Q: The target's only tryptophan sits on a helix at the site in question. The target is a DUF721 domain-containing protein from the Parcubacteria group, possibly just one domain of it: MTKSLAEIMKLSRVGIDEFDVRYWVQRYVEGLLGGGVRCREVKGGRMVLVAESACLRQELYLLKEDLRVAVQQNTGYEAREIEVGYL

The starting binder is a nanobody, numbered sequentially along its chain: QVQLVESGGGLVQAGDSLRLSCAASGRTSSLKTMAWFRQAPGKEREFVAAIDLEEGFMYYADSVRGRFTISKDNAKNTVNLRMNSLKSEDTAIYYCAASRRPLIFRYLKVGNFDYWGQGTQVTVSS

Computed backbone of the complex, before any changes:
């Protein structure tokens, strides 16, 4: 049974679980760019995103600041470093 | 065609709370984002809050974060704006807007929204 993003945000309001943030980010970037992107890791303020093509990697790179804002406002997590790589 | 109808505006005192609602009707299946904008006298229409209709992602303008809460009713294509701790600076006409675009922060500008309501007046007196 898959938790909705609204349910994840509600459950993590008090404490921020980096696994829940990774799942949230995965849903967010997939919703914007489709299945060729993935959130590989969220740990210690560092987020690693990967994409299967150079085009998608460029889209992720251009979205870095939007992603930082979205994650902070929707989960409370501060993404101090966002890296974009190859899937 | 999509129609947006706002409700809930009114006159309140500073520190009060108010709840705005926006109902979307018509061909709503293509909508991805709903948002609130506001326009004070003599100022440009500015972004207030937005929500993704599918997943519920949210964005807020800095001036309202922590005081305003946007929410959606999944079954009705209705969004609400609960406004707490109202200030005189919040006095404005509040507009509901909707877009077929996905919710991306840098695209939260007037020109990126396809549909607009008529607006509802919120007046905050001291």
């Amino acid at each position: 049974m898959t938790k909705s993003l609204a349910e994840i945000m509600k459950l993590s309001r008090v404490g921020i679980d980096e696994f829940d943030v990774r799942y949230w980010v995965q849903r967010y970037v997939e919703g914007l760019l489709g299945g060729g992107v993935r959130c590989r890791e969220v740990k210690g303020g560092r987020m690693v995103l990967v994409a299967e093509s150079a085009c998608l990697r460029q889209e992720l790179y251009l979205l870095k600041e939007d992603l930082r804002v979205a994650v902070q406002q929707n989960t409370g997590y501060e993404a101090r470093e966002i890296e974009v790589g190859y899937l | 065609q999509v129609q947006l109808v706002e409700s809930g505006g009114g006159l309140v005192q500073a520190g009060d709370s108010l709840r705005l609602s926006c109902a979307a009707s018509g061909r709503t299946s293509s909508l991805k984002t709903m948002a609130w904008f506001r326009q004070a006298p003599g100022k440009e229409r500015e972004f207030v809050a937005a929500i993704d209709l599918e997943e519920g992602f949210m964005y807020y303008a800095d001036s309202v974060r922590g005081r305003f809460t946007i929410s959606k009713d999944n079954a009705k294509n209705t969004v609400n704006l609960r406004m707490n701790s109202l200030k005189s600076e919040d006095t404005a006409i509040y507009y509901c807007a909707a877009s077929r675009r996905p919710l991306i922060f840098r695209y939260l500008k007037v020109g990126n929204f396809d549909y607009w309501g008529q607006g509802t007046q919120v007046t905050v007196s001291s």

What kind of evidence is there?

A: Every structure and binding effect here is computed rather than measured. The starting design has no reliable pose, so its contacts are unknown.

Q: How do the binder substitutions F57Y in CDR2 and R106K in CDR3 together affect affinity?

A: Predicted affinity decreases. Both are conservative changes, and without a pose the drop is unexplained.

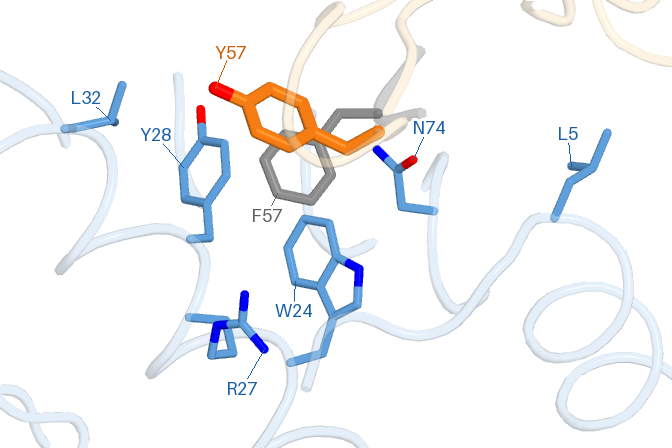
F57Y is shown with the old side chain gray, the new one orange, and target residues including W24, R27 and Y28 blue. Dashes in these pictures mark polar contacts in a single prediction; a bond that most other predictions lack is treated as absent in the text.

Q: Would E55Q with Y59K, both in CDR2, make a stronger or weaker binder than the start?

A: Weaker, by prediction. The loop becomes more positive and loses a ring, but its placement remains uncertain.

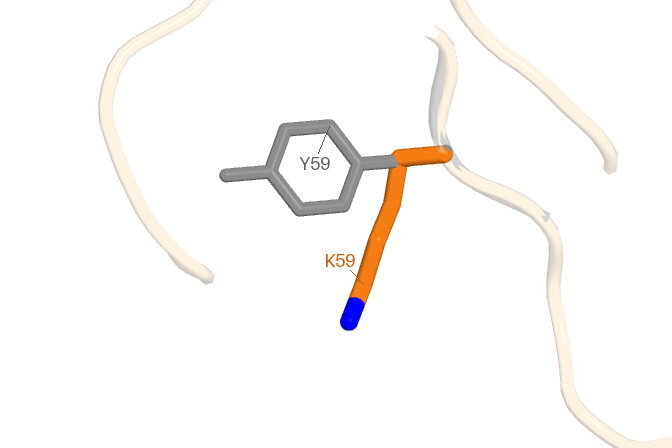
Y59K is shown with the old binder laid onto the new pose and no target residue close enough to draw.

Q: Which way do Y59G and CDR3's F105L shift affinity?

A: Downward, as modelled. Two aromatic rings go, and no dependable pose emerges.

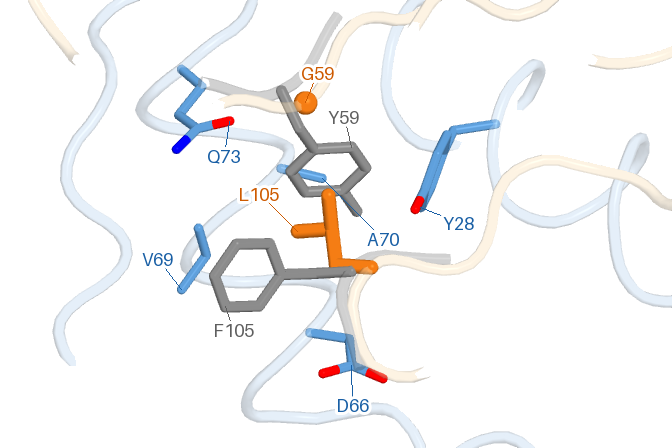
Y59G and F105L are shown with target Y28, D66, V69, A70 and Q73.

Q: Does the CDR3 mutant I104P gain or lose affinity?

A: It is predicted to lose. Proline restricts the backbone, though there are no trustworthy contacts to interpret.

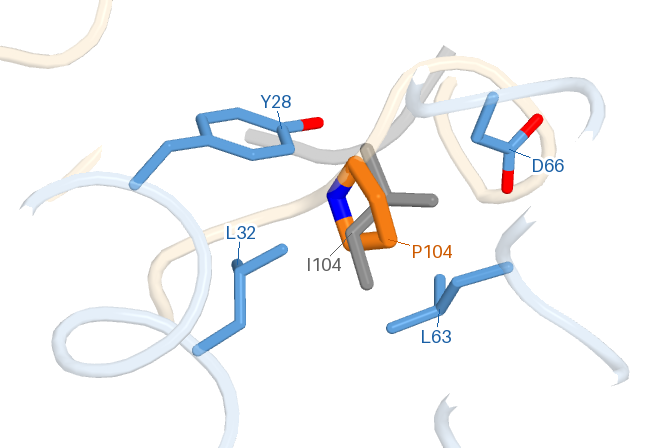
I104P is shown with target Y28, L32, L63 and D66.

Q: Does binding survive R106Y intact?

A: No, predicted binding weakens. Trading charge for a ring leaves the pose unresolved, and the start remains the best design so far.

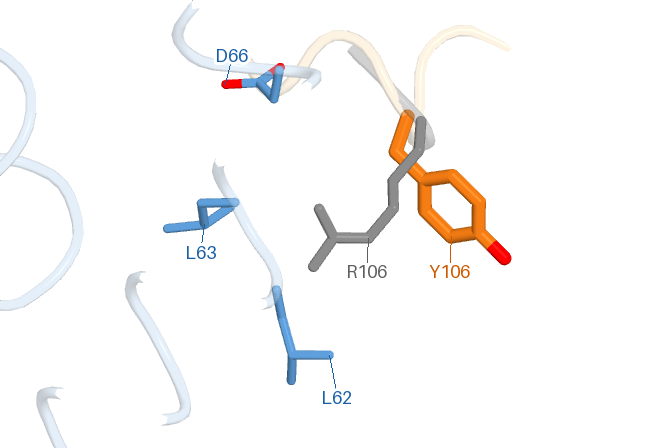
R106Y is shown with target L62, L63 and D66.

Q: Say M58I goes into CDR2 and L103T into CDR3. Gain, loss or no real change?

A: A large predicted gain, and a credible pose appears. The backbone of I58 hydrogen-bonds to target N74, while T103 just grazes target Y28. These modest contacts hardly explain the gain, and this mutant cannot separate the two substitutions. Both carry forward into the best design so far.

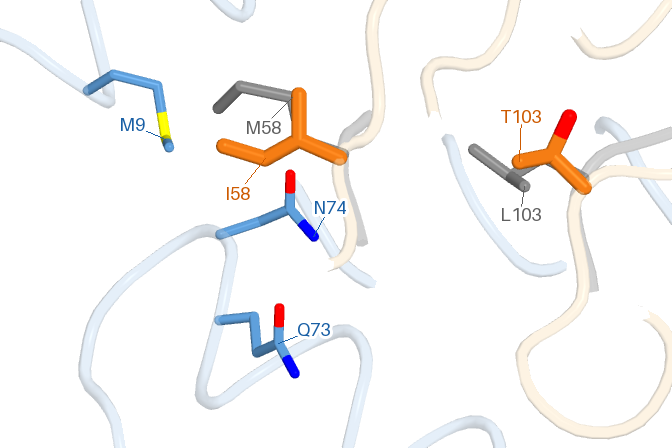
M58I and L103T are shown with target M9, Q73 and N74.

Q: In that design, F105 rests against target V69. What does F105Y do to affinity?

A: Nothing discernible in the prediction. Tyrosine also lies against V69, suggesting that the ring does the work and the hydroxyl adds little. F105 stays.

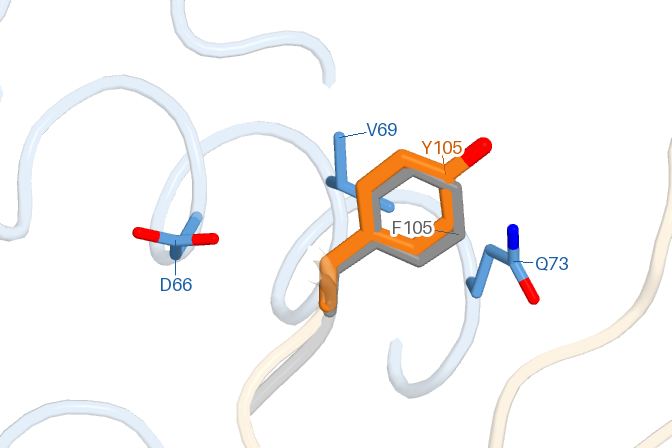
F105Y is shown with target D66, V69 and Q73.

Q: Binder Y59 hydrogen-bonds to target Y28 and covers V69 and A70, while F105 also meets V69. Is Y59R with F105R stronger or weaker?

A: Far weaker, as computed, with no reliable pose left. Charged side chains probably suit this nonpolar patch poorly, though either could be responsible.

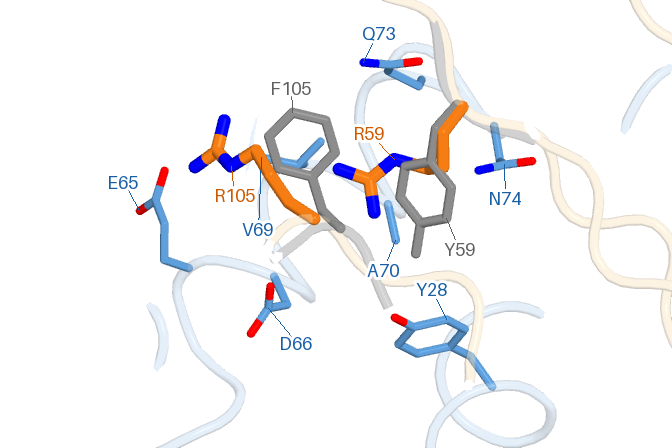
Y59R and F105R are laid onto the earlier pose, with target residues including Y28, D66, V69 and A70.

Q: Which way does affinity move with Y59D alone, replacing the ring that touches target Y28, V69 and A70?

A: Sharply downward in the prediction, and the pose again becomes uncertain. Short, charged aspartate likely can neither cover the patch nor reach Y28.

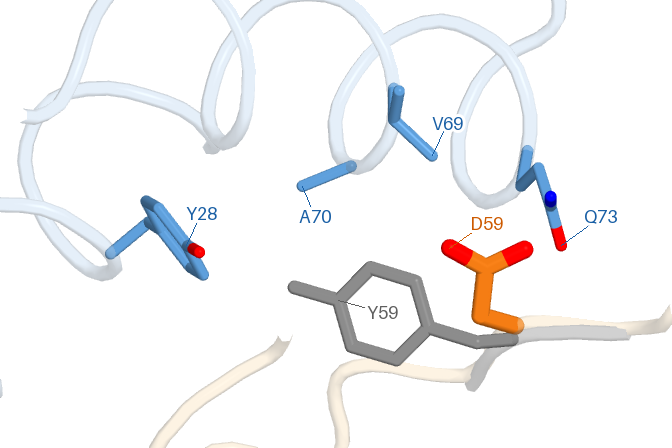
Y59D is laid onto the earlier pose, with target Y28, V69, A70 and Q73.

Q: Binder I58 meets target N74 only through a backbone hydrogen bond. Does I58H gain or lose affinity?

A: It gains predicted affinity. Histidine keeps that bond, settles against N74, and adds hydrogen bonds to N74 and the backbone of target Q73. A polar ring seems to suit this amide-rich spot better than a hydrocarbon. H58 joins the best design so far.

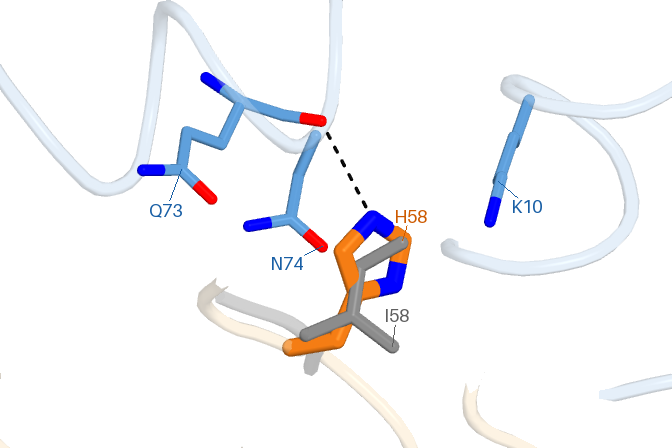
I58H is shown with target K10, Q73 and N74.

Q: Binder F57 lies against target W24 and Y28. Binder R106 presses against target D66, with a salt bridge and a backbone hydrogen bond. Does binding survive F57M with R106L?

A: No, it is predicted to weaken greatly, leaving no dependable pose. Losing the aromatic packing, the salt bridge or both could be the cause.

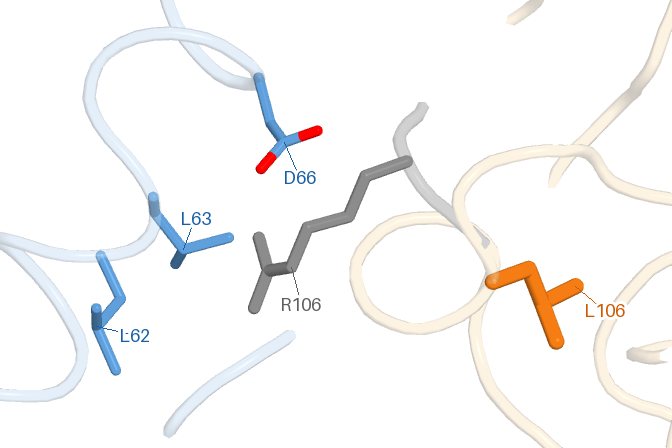
R106L is laid onto the earlier pose, with target L62, L63 and D66.

Q: P102 in CDR3 only brushes target L32. Is P102Q a gain, a loss or no real change?

A: A predicted gain. Glutamine lies against L32 and hydrogen-bonds to its backbone, plausibly because its longer, amide-tipped side chain reaches where proline cannot. The best design so far now includes Q102.

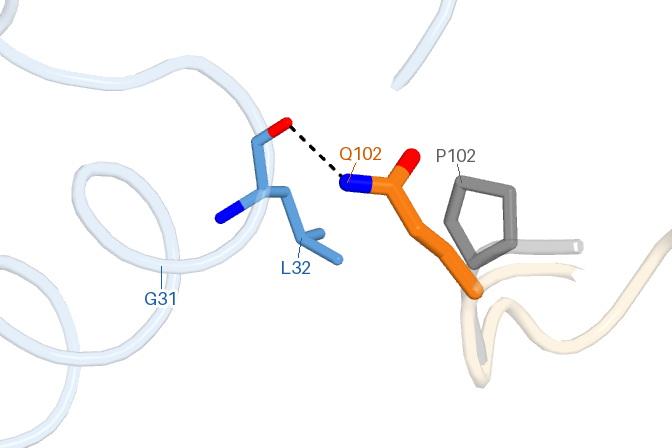
P102Q is shown with target G31 and L32.

Q: Besides holding target D66, R106 now hydrogen-bonds to the backbone of target L62. How does R106S affect affinity?

A: Computed affinity decreases greatly, and the binder can no longer be placed with confidence. Serine is uncharged and probably too short to span those partners.

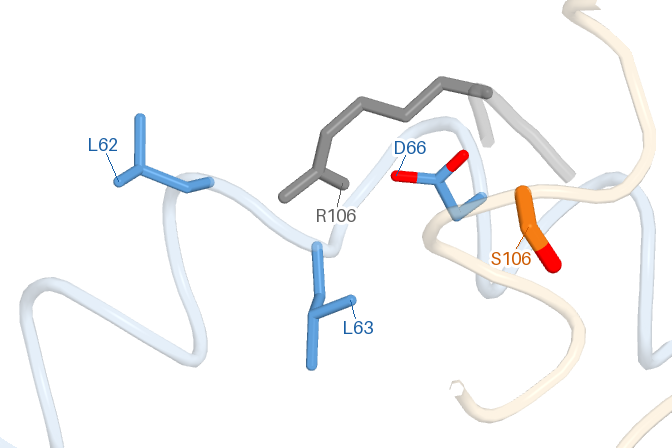
R106S is laid onto the earlier pose, with target L62, L63 and D66.

Q: Binder I104 nestles among target L32, L63 and D66. In this background, is I104P stronger or weaker?

A: Much weaker, as modelled. Proline keeps L32 and L63 but loses D66. Binder Y59 shifts its packing from target V69 to Y28, while Q102 moves its hydrogen bond from the backbone of target L32 to that of Y28 and touches G31. Proline may both fill the space less well and distort the loop.

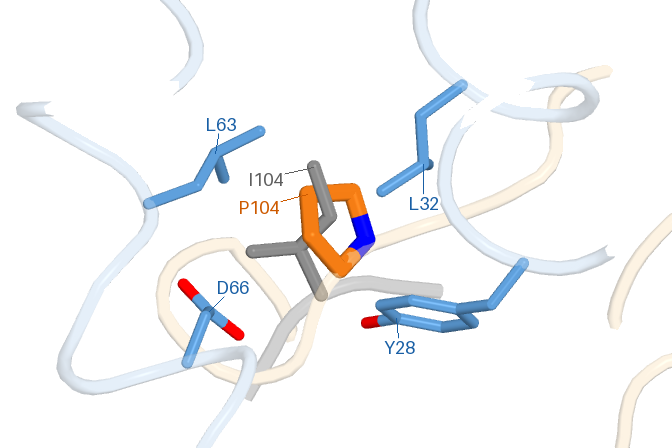
I104P is shown with target Y28, L32, L63 and D66.

Q: Which way does R106K alone shift affinity, given the arginine's hold on target D66 and L62?

A: Steeply downward, by prediction. Lysine keeps the D66 contacts, salt bridge included, but loses the bond to the L62 backbone. Binder Y59 again trades target V69 for Y28, and Q102 touches target G31 but loses its bond to L32. Charge alone seems insufficient, perhaps because arginine's forked tip can serve both partners at once.

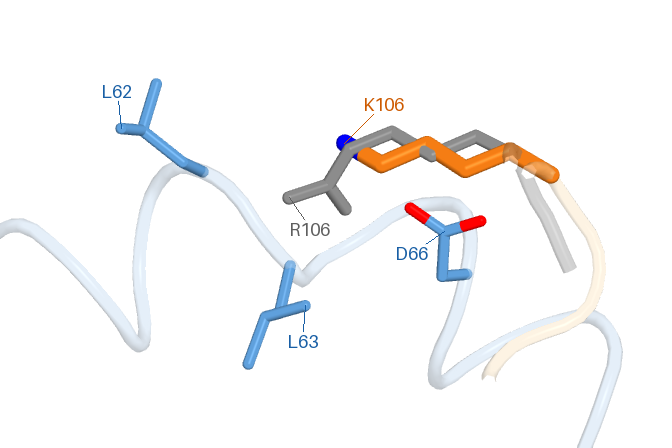
R106K is shown with target L62, L63 and D66.

Q: Binder T103 scarcely reaches target Y28. Does restoring leucine with T103L gain or lose affinity?

A: It loses predicted affinity. Leucine finds no steady contact and the pose shifts: binder Y59 leaves target V69, I104 leaves target L63, and Q102 loses its bond to target L32. Threonine therefore seems to help indirectly, perhaps by letting CDR3 seat properly.

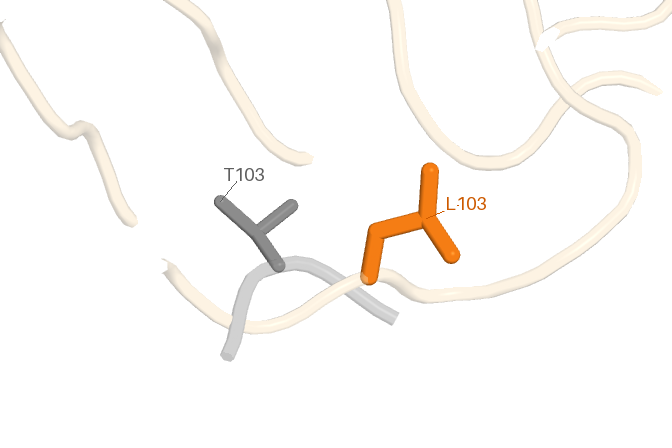
T103L is shown with no target residue close enough to draw.

Q: Binder F105 now lies against target D66 and V69. Does binding survive F105K intact?

A: No, modelled binding weakens greatly. Lysine only skims target V69 and Q73, and binder R106 loses its bond to the target L62 backbone. Even beside an aspartate, a broad ring appears more useful here than a positive charge.

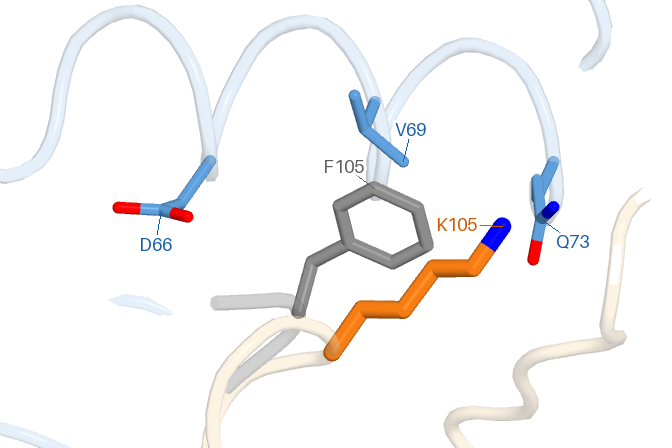
F105K is shown with target D66, V69 and Q73.

Q: Which design is best overall?

A: The one carrying M58H, P102Q and L103T. It is predicted to bind far better than the start, with moderate confidence in its interface: QVQLVESGGGLVQAGDSLRLSCAASGRTSSLKTMAWFRQAPGKEREFVAAIDLEEGFHYYADSVRGRFTISKDNAKNTVNLRMNSLKSEDTAIYYCAASRRQTIFRYLKVGNFDYWGQGTQVTVSS

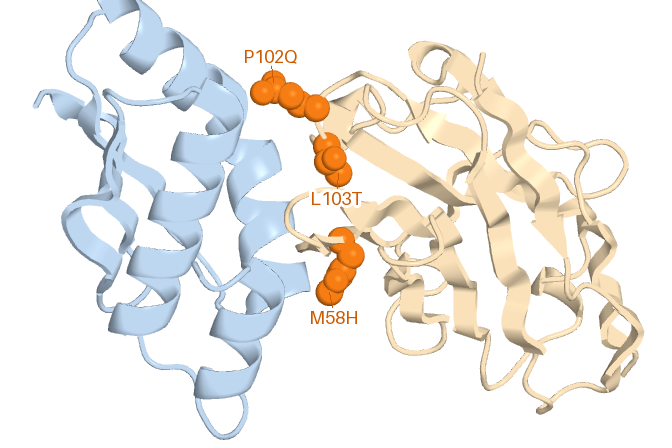
The final complex is shown with the target pale blue, the binder pale orange, and the side chains from M58H, P102Q and L103T as orange spheres.

Q: What does this target want from a binder?

A: The predictions favor nonpolar packing on its helices, flanked by hydrogen bonds. For packing, they favor aromatic rings at binder positions 59, over target V69 and A70 with a hydrogen bond to Y28, and 105, where phenylalanine and tyrosine fare alike. Isoleucine suits 104, against target L32, L63 and D66. Binder F57 covers target W24 and Y28, and E55 forms a salt bridge with target R27, though neither is varied alone.

For hydrogen bonding, they favor arginine at 106 for target D66 and L62, glutamine at 102 for target L32, and histidine at 58 for target Q73 and N74. The binder's framework also meets Q73 through Y60 and R65. Threonine is preferred to leucine at 103 despite making little contact.

The predictions argue against charged residues at 59 or 105, proline at 104, and replacing R106, even with lysine.